The target was the THUMP domain of the probable tRNA sulfurtransferase from Sulfurisphaera tokodaii.

Target sequence: KGDFSKLSKVFGIASFSPADVISFSKLQDIVDFVKNKYAEKVKGKKFAIRVRRVGKHNFTSLDAAKVIGSSLYPYSSGVDLENPEIEIHVDIRQDYAYVYDKV

Starting nanobody, numbered sequentially along the chain: EVQLLESGGGEVQPGGSLRLSCAASGFTFSDYYLSWYRQAPGKQREWVSTITGSGRTEYAESVKGRFTISRDNAKNTLYLQMSSLRAEDTAVYYCAAALAFRPVDGRLNEDSYDYWGQGTLVTVKP

Predicted structure:
Amino acid sequence: KGDFSKLSKVFGIASFSPADVISFSKLQDIVDFVKNKYAEKVKGKKFAIRVRRVGKHNFTSLDAAKVIGSSLYPYSSGVDLENPEIEIHVDIRQDYAYVYDKV
Amino acid sequence: EVQLLESGGGEVQPGGSLRLSCAASGFTFSDYYLSWYRQAPGKQREWVSTITGSGRTEYAESVKGRFTISRDNAKNTLYLQMSSLRAEDTAVYYCAAALAFRPVDGRLNEDSYDYWGQGTLVTVKP
Repeated sequence: KGDFSKLSKVFGIASFSPADVISFSKLQDIVDFVKNKYAEKVKGKKFAIRVRRVGKHNFTSLDAAKVIGSSLYPYSSGVDLENPEIEIHVDIRQDYAYVYDKV
Repeated sequence: EVQLLESGGGEVQPGGSLRLSCAASGFTFSDYYLSWYRQAPGKQREWVSTITGSGRTEYAESVKGRFTISRDNAKNTLYLQMSSLRAEDTAVYYCAAALAFRPVDGRLNEDSYDYWGQGTLVTVKP
């Protein structure tokens, strides 16, 4: 545990959203949720997708990022991997995922 | 409508050079990860080279030092400069484009490409 203000400076902690926890049986379940949550939030913004994945799945983290990102791209102003205006995080576990963003 | 149109193919002697172009339209070119693939008669399509949106390049071992990939975002055009051509370089060459939403260190799987060109034939005479 450290000084909250120092953590805020180092990690941008004040800019992270609360995480939604969702259950899924297939990748499309995650895609549908993320699209519903973020289509409006990416409007007019450049974005990036970050996926971490733990578990046994028939898709990779890169596959997931591609499918999720492609669903949001039409609503956005484009992709910026280095300096996105919104960074969407999807932490995938075996049958549930955490979904949140960093502005 | 999205289009990728390759040009610049033709016949060349061994040791010769060719420059391939891929003109793109219908999408925001600078957002896309771009690659060249090739397919020789009777063979599976194989990856040749990739250039990212930031300009990082990667090459298949068989073409390193002989081929140079580049892009001109102002002209929406992908290029492949081929030199020291060999008979085994004979193939139909395809350009391909994909959105990439996180950094990658090389090629994407073929299924990840959103758009493919129709191909341009390069023949290196025996």

All structures and binding effects described here, however plausible, were computed rather than measured.

## Mutant 1: Phe101Glu

Phe101, in the binder's CDR3, lay against target strand residues Phe47 and Ile49, helix residues Ala65, Lys66, Gly69 and Ser70, and loop residue Val79. Changing it to glutamate gave a poorer predicted binder than the starting design, which remained the parent. The mutant could not be placed reliably on the target, probably because a carboxylate is costly to bury in this largely nonpolar pocket.

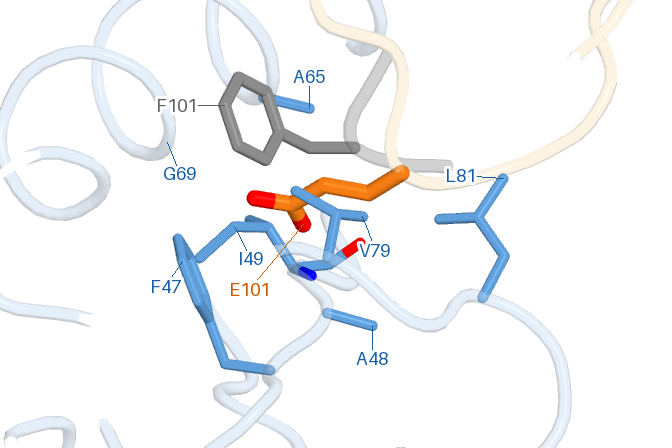
Phe101Glu laid onto the parent's pose, with the old side chain in gray, the new one in orange, and target residues including Phe47, Ile49 and Val79 in blue. Here and below, any dashes link polar atoms that lie close in one sampled model; the text counts only contacts that most of the models share.

## Mutant 2: Asp31Asn

Asp31 in CDR1 hydrogen-bonded to the target's Tyr73 and packed against it. The change to asparagine was computed to be unfavorable, and the binding mode became uncertain. Asparagine has nearly the same shape, so the charged carboxylate may have been the better partner for the tyrosine hydroxyl.

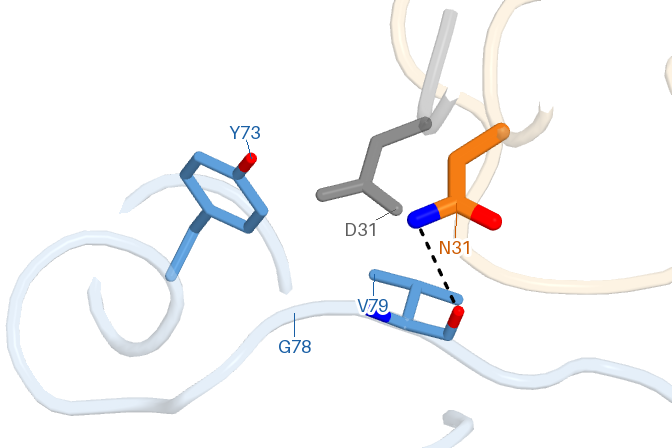
Asp31Asn beside target residues Tyr73, Gly78 and Val79.

## Mutant 3: Leu99Tyr and Phe101Arg

In CDR3, tyrosine replaced Leu99, which rested on target Tyr73, and arginine replaced the pocket-filling Phe101. The pair came out behind in the prediction, with no dependable pose. A buried positive charge at 101 was a plausible cause, although the two changes could not be separated.

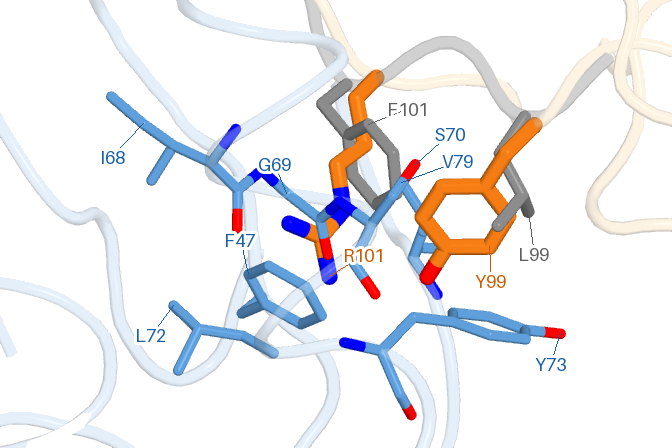
Leu99Tyr and Phe101Arg on the parent's pose, near target Phe47, Gly69, Tyr73 and Val79.

## Mutant 4: Thr28Ser and Pro103Val

Thr28 in CDR1, which only grazed target Tyr73, became serine, while Pro103 in CDR3, which lay against target Leu81, became valine. The modelled interaction got weaker, and no clear arrangement emerged. Proline restricts the backbone, so losing it may have loosened CDR3, but an effect of the serine could not be excluded.

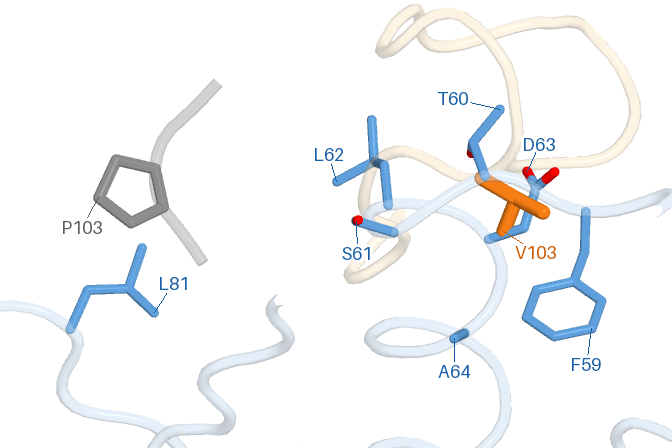
Pro103Val overlaid on the parent complex, with target Ser61, Leu62 and Leu81.

## Mutant 5: Leu99Phe and Val104Tyr

This mutant put phenylalanine in place of Leu99, next to target Tyr73, and tyrosine in place of Val104, a CDR3 residue with no consistent target contact. It was expected to be a weaker binder. Its position on the target was unresolved, so crowding by either new ring was only a possible explanation.

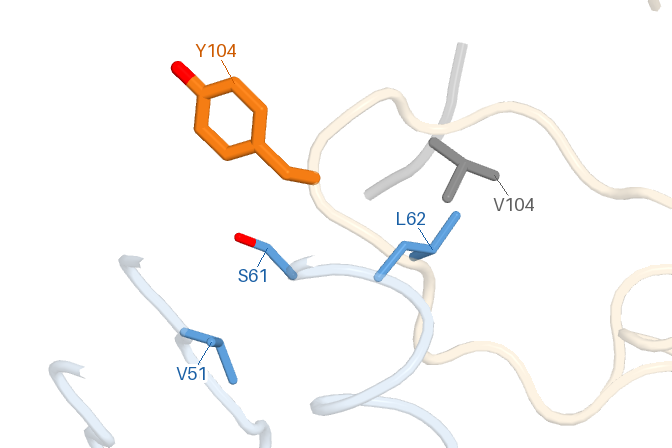
Val104Tyr on the parent's pose, with target Val51, Ser61 and Leu62.

## Mutant 6: Phe101Tyr

Tyrosine added a hydroxyl to the binder's Phe101 ring, which sat between the target's strand and helix. This single change was computed to be unfavorable and left no trustworthy pose. The pocket probably lacked either the room or a hydrogen-bond partner for the hydroxyl.

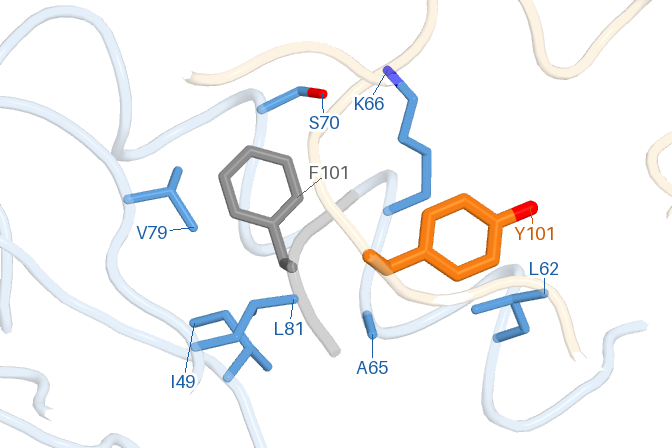
Phe101Tyr superimposed on the parent, among target Ile49, Ala65, Lys66 and Val79.

## Mutant 7: Leu99Arg

The binder's Leu99, packed against target Tyr73, was changed to arginine. The result was a poorer predicted binder whose contacts could not be assigned. Arginine gave up a compact nonpolar surface and may also have brought positive charge too near the target's Lys66.

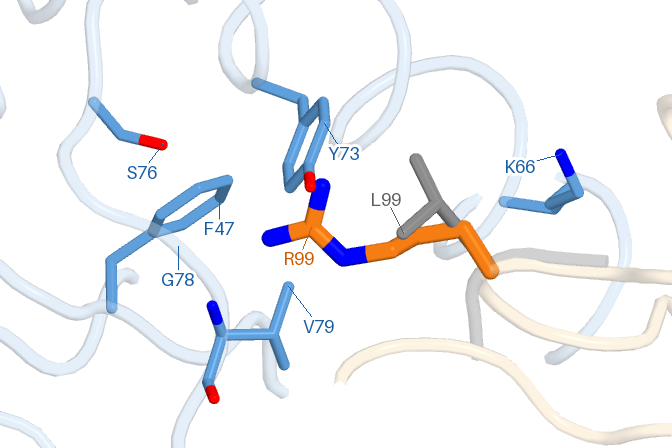
Leu99Arg on the parent's pose, near target Lys66, Tyr73 and Val79.

## Mutant 8: Asp31Leu

Leucine replaced Asp31, the CDR1 hydrogen-bond partner of target Tyr73. The mutant came out behind in the prediction and had no well-defined placement. A leucine side chain cannot hydrogen-bond, which suggested that nonpolar packing alone was not enough here.

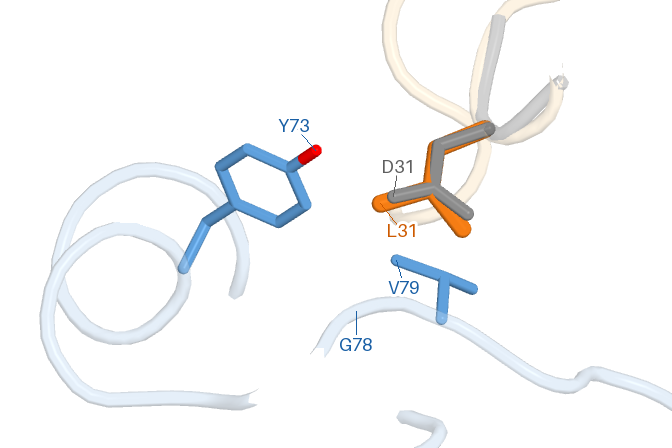
Asp31Leu overlaid on the parent complex, beside target Tyr73, Gly78 and Val79.

## Mutant 9: Leu99Lys and Phe101Tyr

Lysine took the place of Leu99 against target Tyr73, and tyrosine took that of Phe101 in the pocket. The modelled interaction got weaker, without a reliable bound structure. Phe101Tyr had already been unfavorable alone, so the lysine evidently failed to rescue it, but its own effect was unknown.

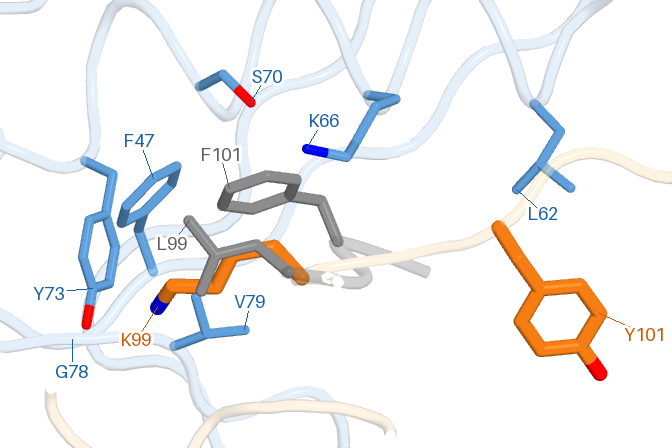
Leu99Lys and Phe101Tyr on the parent's pose, with target Phe47, Lys66 and Tyr73.

## Mutant 10: Asp31Arg and Phe101Tyr

Asp31Arg reversed the charge of the binder residue bonded to target Tyr73, and Phe101Tyr again added a hydroxyl in the pocket. This combination was expected to be a weaker binder, and its orientation remained in doubt. Losing the carboxylate may have mattered, though the tyrosine could have accounted for the result by itself.

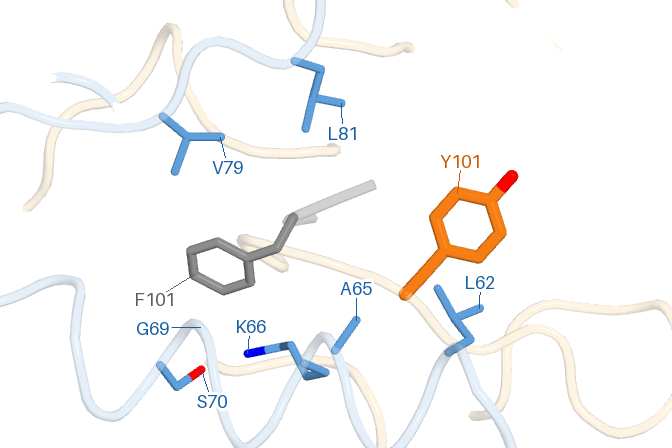
Phe101Tyr superimposed on the parent, near target Ala65, Gly69, Ser70 and Val79.

## Mutant 11: Asp31Ile and Phe101Trp

Isoleucine replaced the binder's Asp31 beside target Tyr73, while tryptophan replaced Phe101 against target Phe47 and Ile49. Together they were computed to be unfavorable, and no convincing complex formed. The indole may have been too large, the lost hydrogen bond may have been costly, or both.

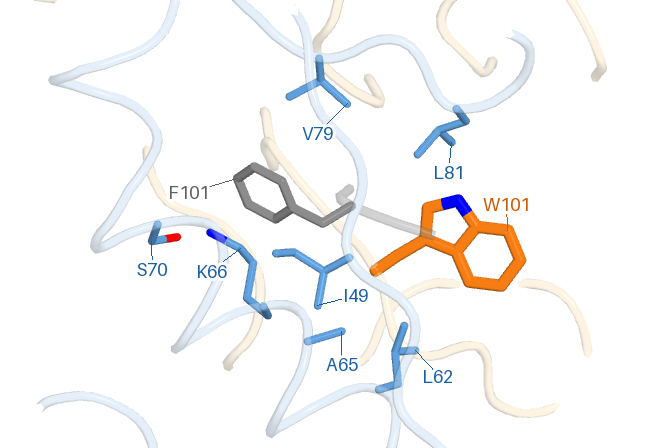
Phe101Trp on the parent's pose, among target Ile49, Ala65, Lys66 and Val79.

## Mutant 12: Phe101Gly and Ser112Asp

Glycine removed the Phe101 side chain from the pocket, and aspartate replaced Ser112, a CDR3 residue that brushed target Lys66. The mutant was a poorer predicted binder with no settled pose. Any attraction between the new acid and the lysine was presumably outweighed by an empty pocket and a more flexible loop.

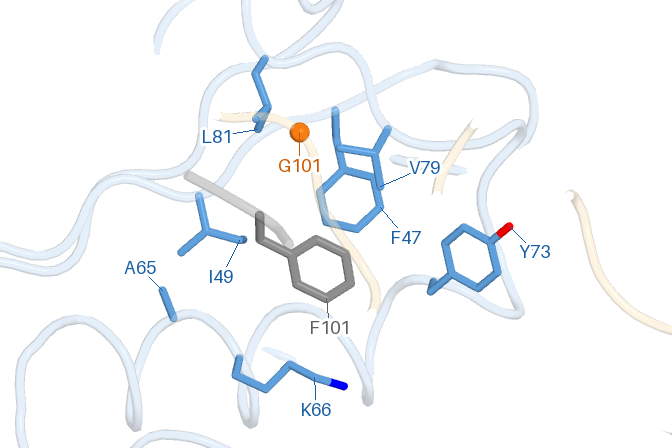
Phe101Gly overlaid on the parent complex, with target Phe47, Ile49, Ala65 and Val79.

## Mutant 13: Arg102Tyr

With the starting design still the parent, CDR3 residue Arg102, which leaned on Leu62 in the target helix, became tyrosine. The modelled interaction got much stronger, and this mutant became the parent.

Tyr102 kept the Leu62 contact and also packed against target Arg50 and Ala65. Elsewhere, the binder's Asp31 gained packing with target Val79, and the Leu99 backbone formed a hydrogen bond to target Lys66. The ring probably covered the nonpolar helix surface better than arginine had, while removing a positive charge near Arg50. The additional contacts suggested that the neighboring binder residues also sat more snugly.

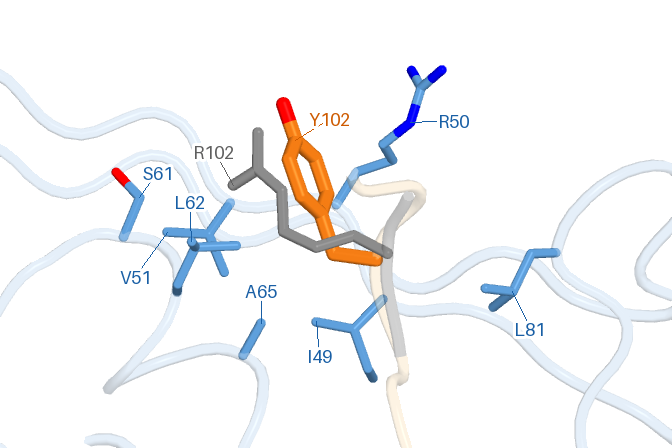
Arg102Tyr with target Arg50, Leu62, Ala65 and Leu81.

## Mutant 14: Tyr33Ile and Ala100Leu

Tyr33 in CDR1, packed against target Leu81, became isoleucine, and Ala100 in CDR3, in light contact with target Val79 and Leu81, became leucine. The pair came out ahead in the prediction and was carried forward.

Ile33 only skimmed Leu81, and Leu100 touched Val79 and Leu81 as lightly as alanine had. The contacts therefore did not explain the gain, and neither change was tested alone.

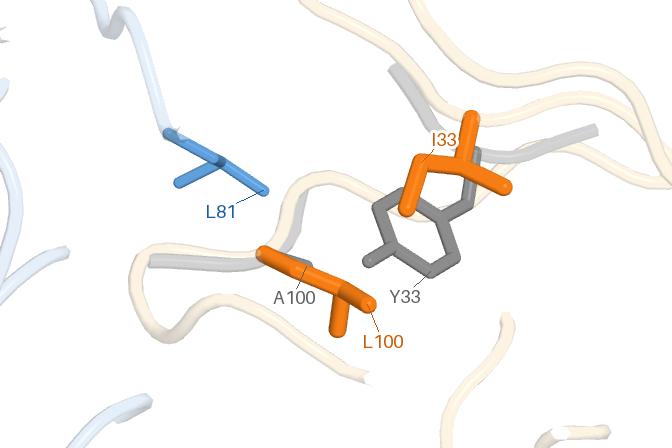
Tyr33Ile and Ala100Leu beside target Leu81.

## Mutant 15: Ile33Tyr and Ala98Ile

The binder's Ile33, at the edge of target Leu81, was returned to tyrosine, and Ala98 in CDR3, which had no lasting target contact, became isoleucine. This mutant was a better predicted binder and became the parent.

Tyr33 again packed against Leu81, while Ile98 just reached target Lys66. The restored ring contact was a plausible source of the gain, though isoleucine might also have supported the base of CDR3.

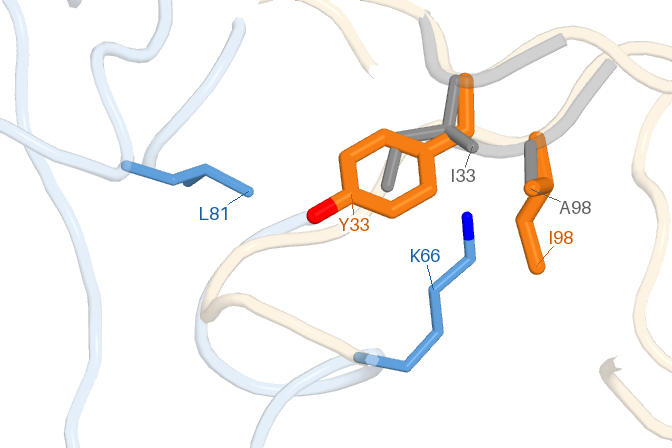
Ile33Tyr and Ala98Ile with target Lys66 and Leu81.

## Mutant 16: Tyr32Met and Leu100Ile

Methionine replaced CDR1 residue Tyr32, which lightly touched target Tyr73, and isoleucine replaced Leu100, which grazed target Leu62, Val79 and Leu81. The changes were computed to be strongly unfavorable and were not kept.

Met32 made no steady contact, whereas Ile100 packed against Leu81. The binder's Thr28 and Pro103 gained packing with target Tyr73 and Arg50, respectively, but Tyr33 lost its packing with Leu81, and the Leu99 backbone lost its hydrogen bond to target Lys66. Either change may have shifted the loops, trading valuable contacts for less useful ones.

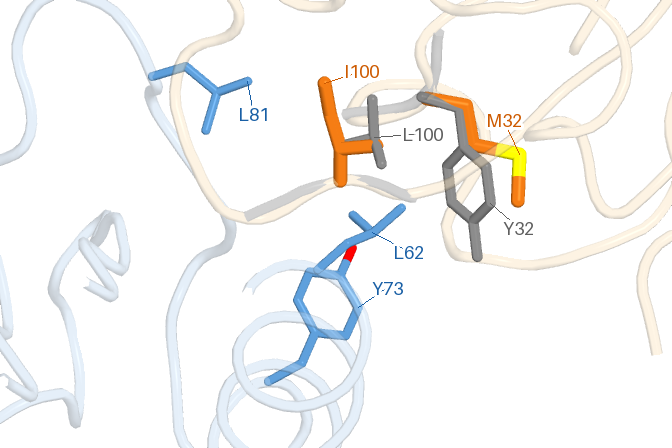
Tyr32Met and Leu100Ile near target Leu62, Tyr73 and Leu81.

## Mutant 17: Leu99Gln

Glutamine replaced the binder's Leu99, whose side chain lay on target Tyr73 and whose backbone bonded to target Lys66. The mutant was expected to be a much weaker binder. Both interactions persisted, so the contacts alone did not explain the drop. A polar amide may have been costlier to shield from water against the tyrosine ring.

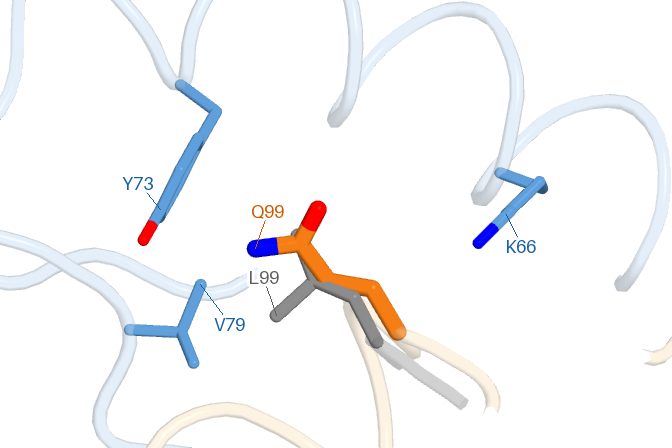
Leu99Gln beside target Lys66, Tyr73 and Val79.

## Mutant 18: Leu100Thr and Tyr102Asn

Leu100, loosely touching target Leu62, Val79 and Leu81, became threonine, and Tyr102, packed against target Leu62 and Ala65 in this parent, became asparagine. The mutant came out far behind in the prediction. Thr100 kept the same light contacts, but Asn102 retained only Ala65. Uncovering Leu62 was a likely cause, although the threonine may have contributed.

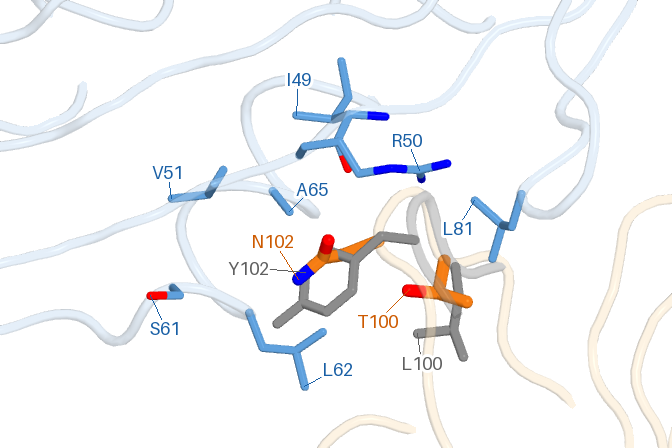
Leu100Thr and Tyr102Asn with target Arg50, Leu62, Ala65 and Leu81.

## Mutant 19: Leu100Thr and Phe101Glu

Threonine again replaced the lightly engaged Leu100, and glutamate replaced Phe101, which in this parent filled its pocket, reached target Tyr73 and made a backbone-to-backbone hydrogen bond with target Ile49. The modelled interaction got far weaker, and no credible pose remained. As in the first mutant, charge in the pocket was the probable cause, though it was not isolated here.

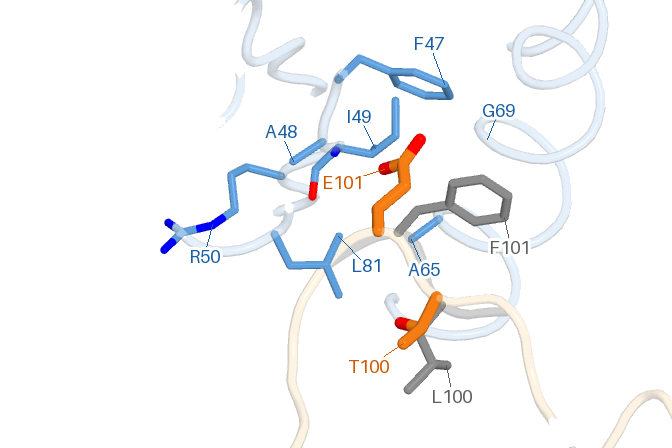
Leu100Thr and Phe101Glu on the parent's pose, near target Phe47, Ile49, Ala65 and Leu81.

## The resulting design and the target's preferences

Mutant 15 was the best design overall and a far better predicted binder than the start. It carried Ala98Ile, Ala100Leu and Arg102Tyr, and its interface was modelled with confidence.

Final sequence: EVQLLESGGGEVQPGGSLRLSCAASGFTFSDYYLSWYRQAPGKQREWVSTITGSGRTEYAESVKGRFTISRDNAKNTLYLQMSSLRAEDTAVYYCAAILLFYPVDGRLNEDSYDYWGQGTLVTVKP

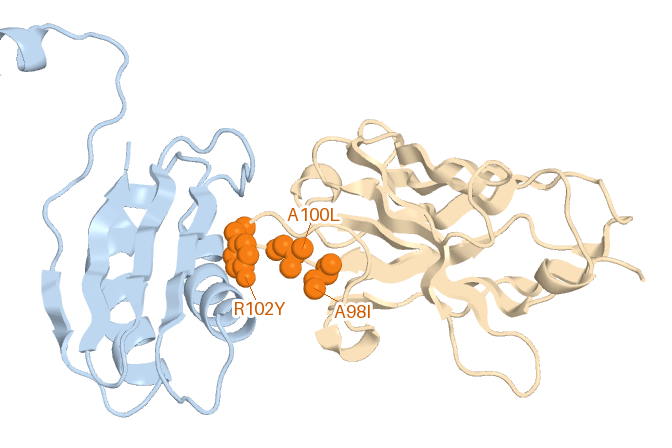
The whole final complex, with the target in pale blue, the binder in pale orange, and side chains that differ from the start as orange spheres.

The predictions favored a CDR3 that laid nonpolar and aromatic side chains along the target's helix and adjoining strand. Phenylalanine at 101 suited the pocket around target Phe47, Ile49, Gly69 and Val79, and tyrosine at 102, covering target Leu62 and Ala65, gave the largest predicted gain. Target Tyr73 was best matched by leucine at 99 for packing and aspartate at 31 for hydrogen bonding.

Around this core, the binder's Tyr33 and Pro103 packed against target Leu81. Target Lys66 formed a salt bridge with Asp114 and a hydrogen bond with the Leu99 backbone, while target Glu82 took a hydrogen bond from Ser54 and a salt bridge from Arg56 in CDR2. Binder positions 54, 56 and 114 were never varied, and Ile98 and Leu100 were favored only as parts of paired changes.

The predictions argued against charge, an added hydroxyl or a different size at 101, polar or charged side chains at 99, and loss of the carboxylate at 31. Paired changes also suggested caution in replacing Tyr32, Leu100 or Pro103, which may have held the loops in shape, or in giving up the ring at 102.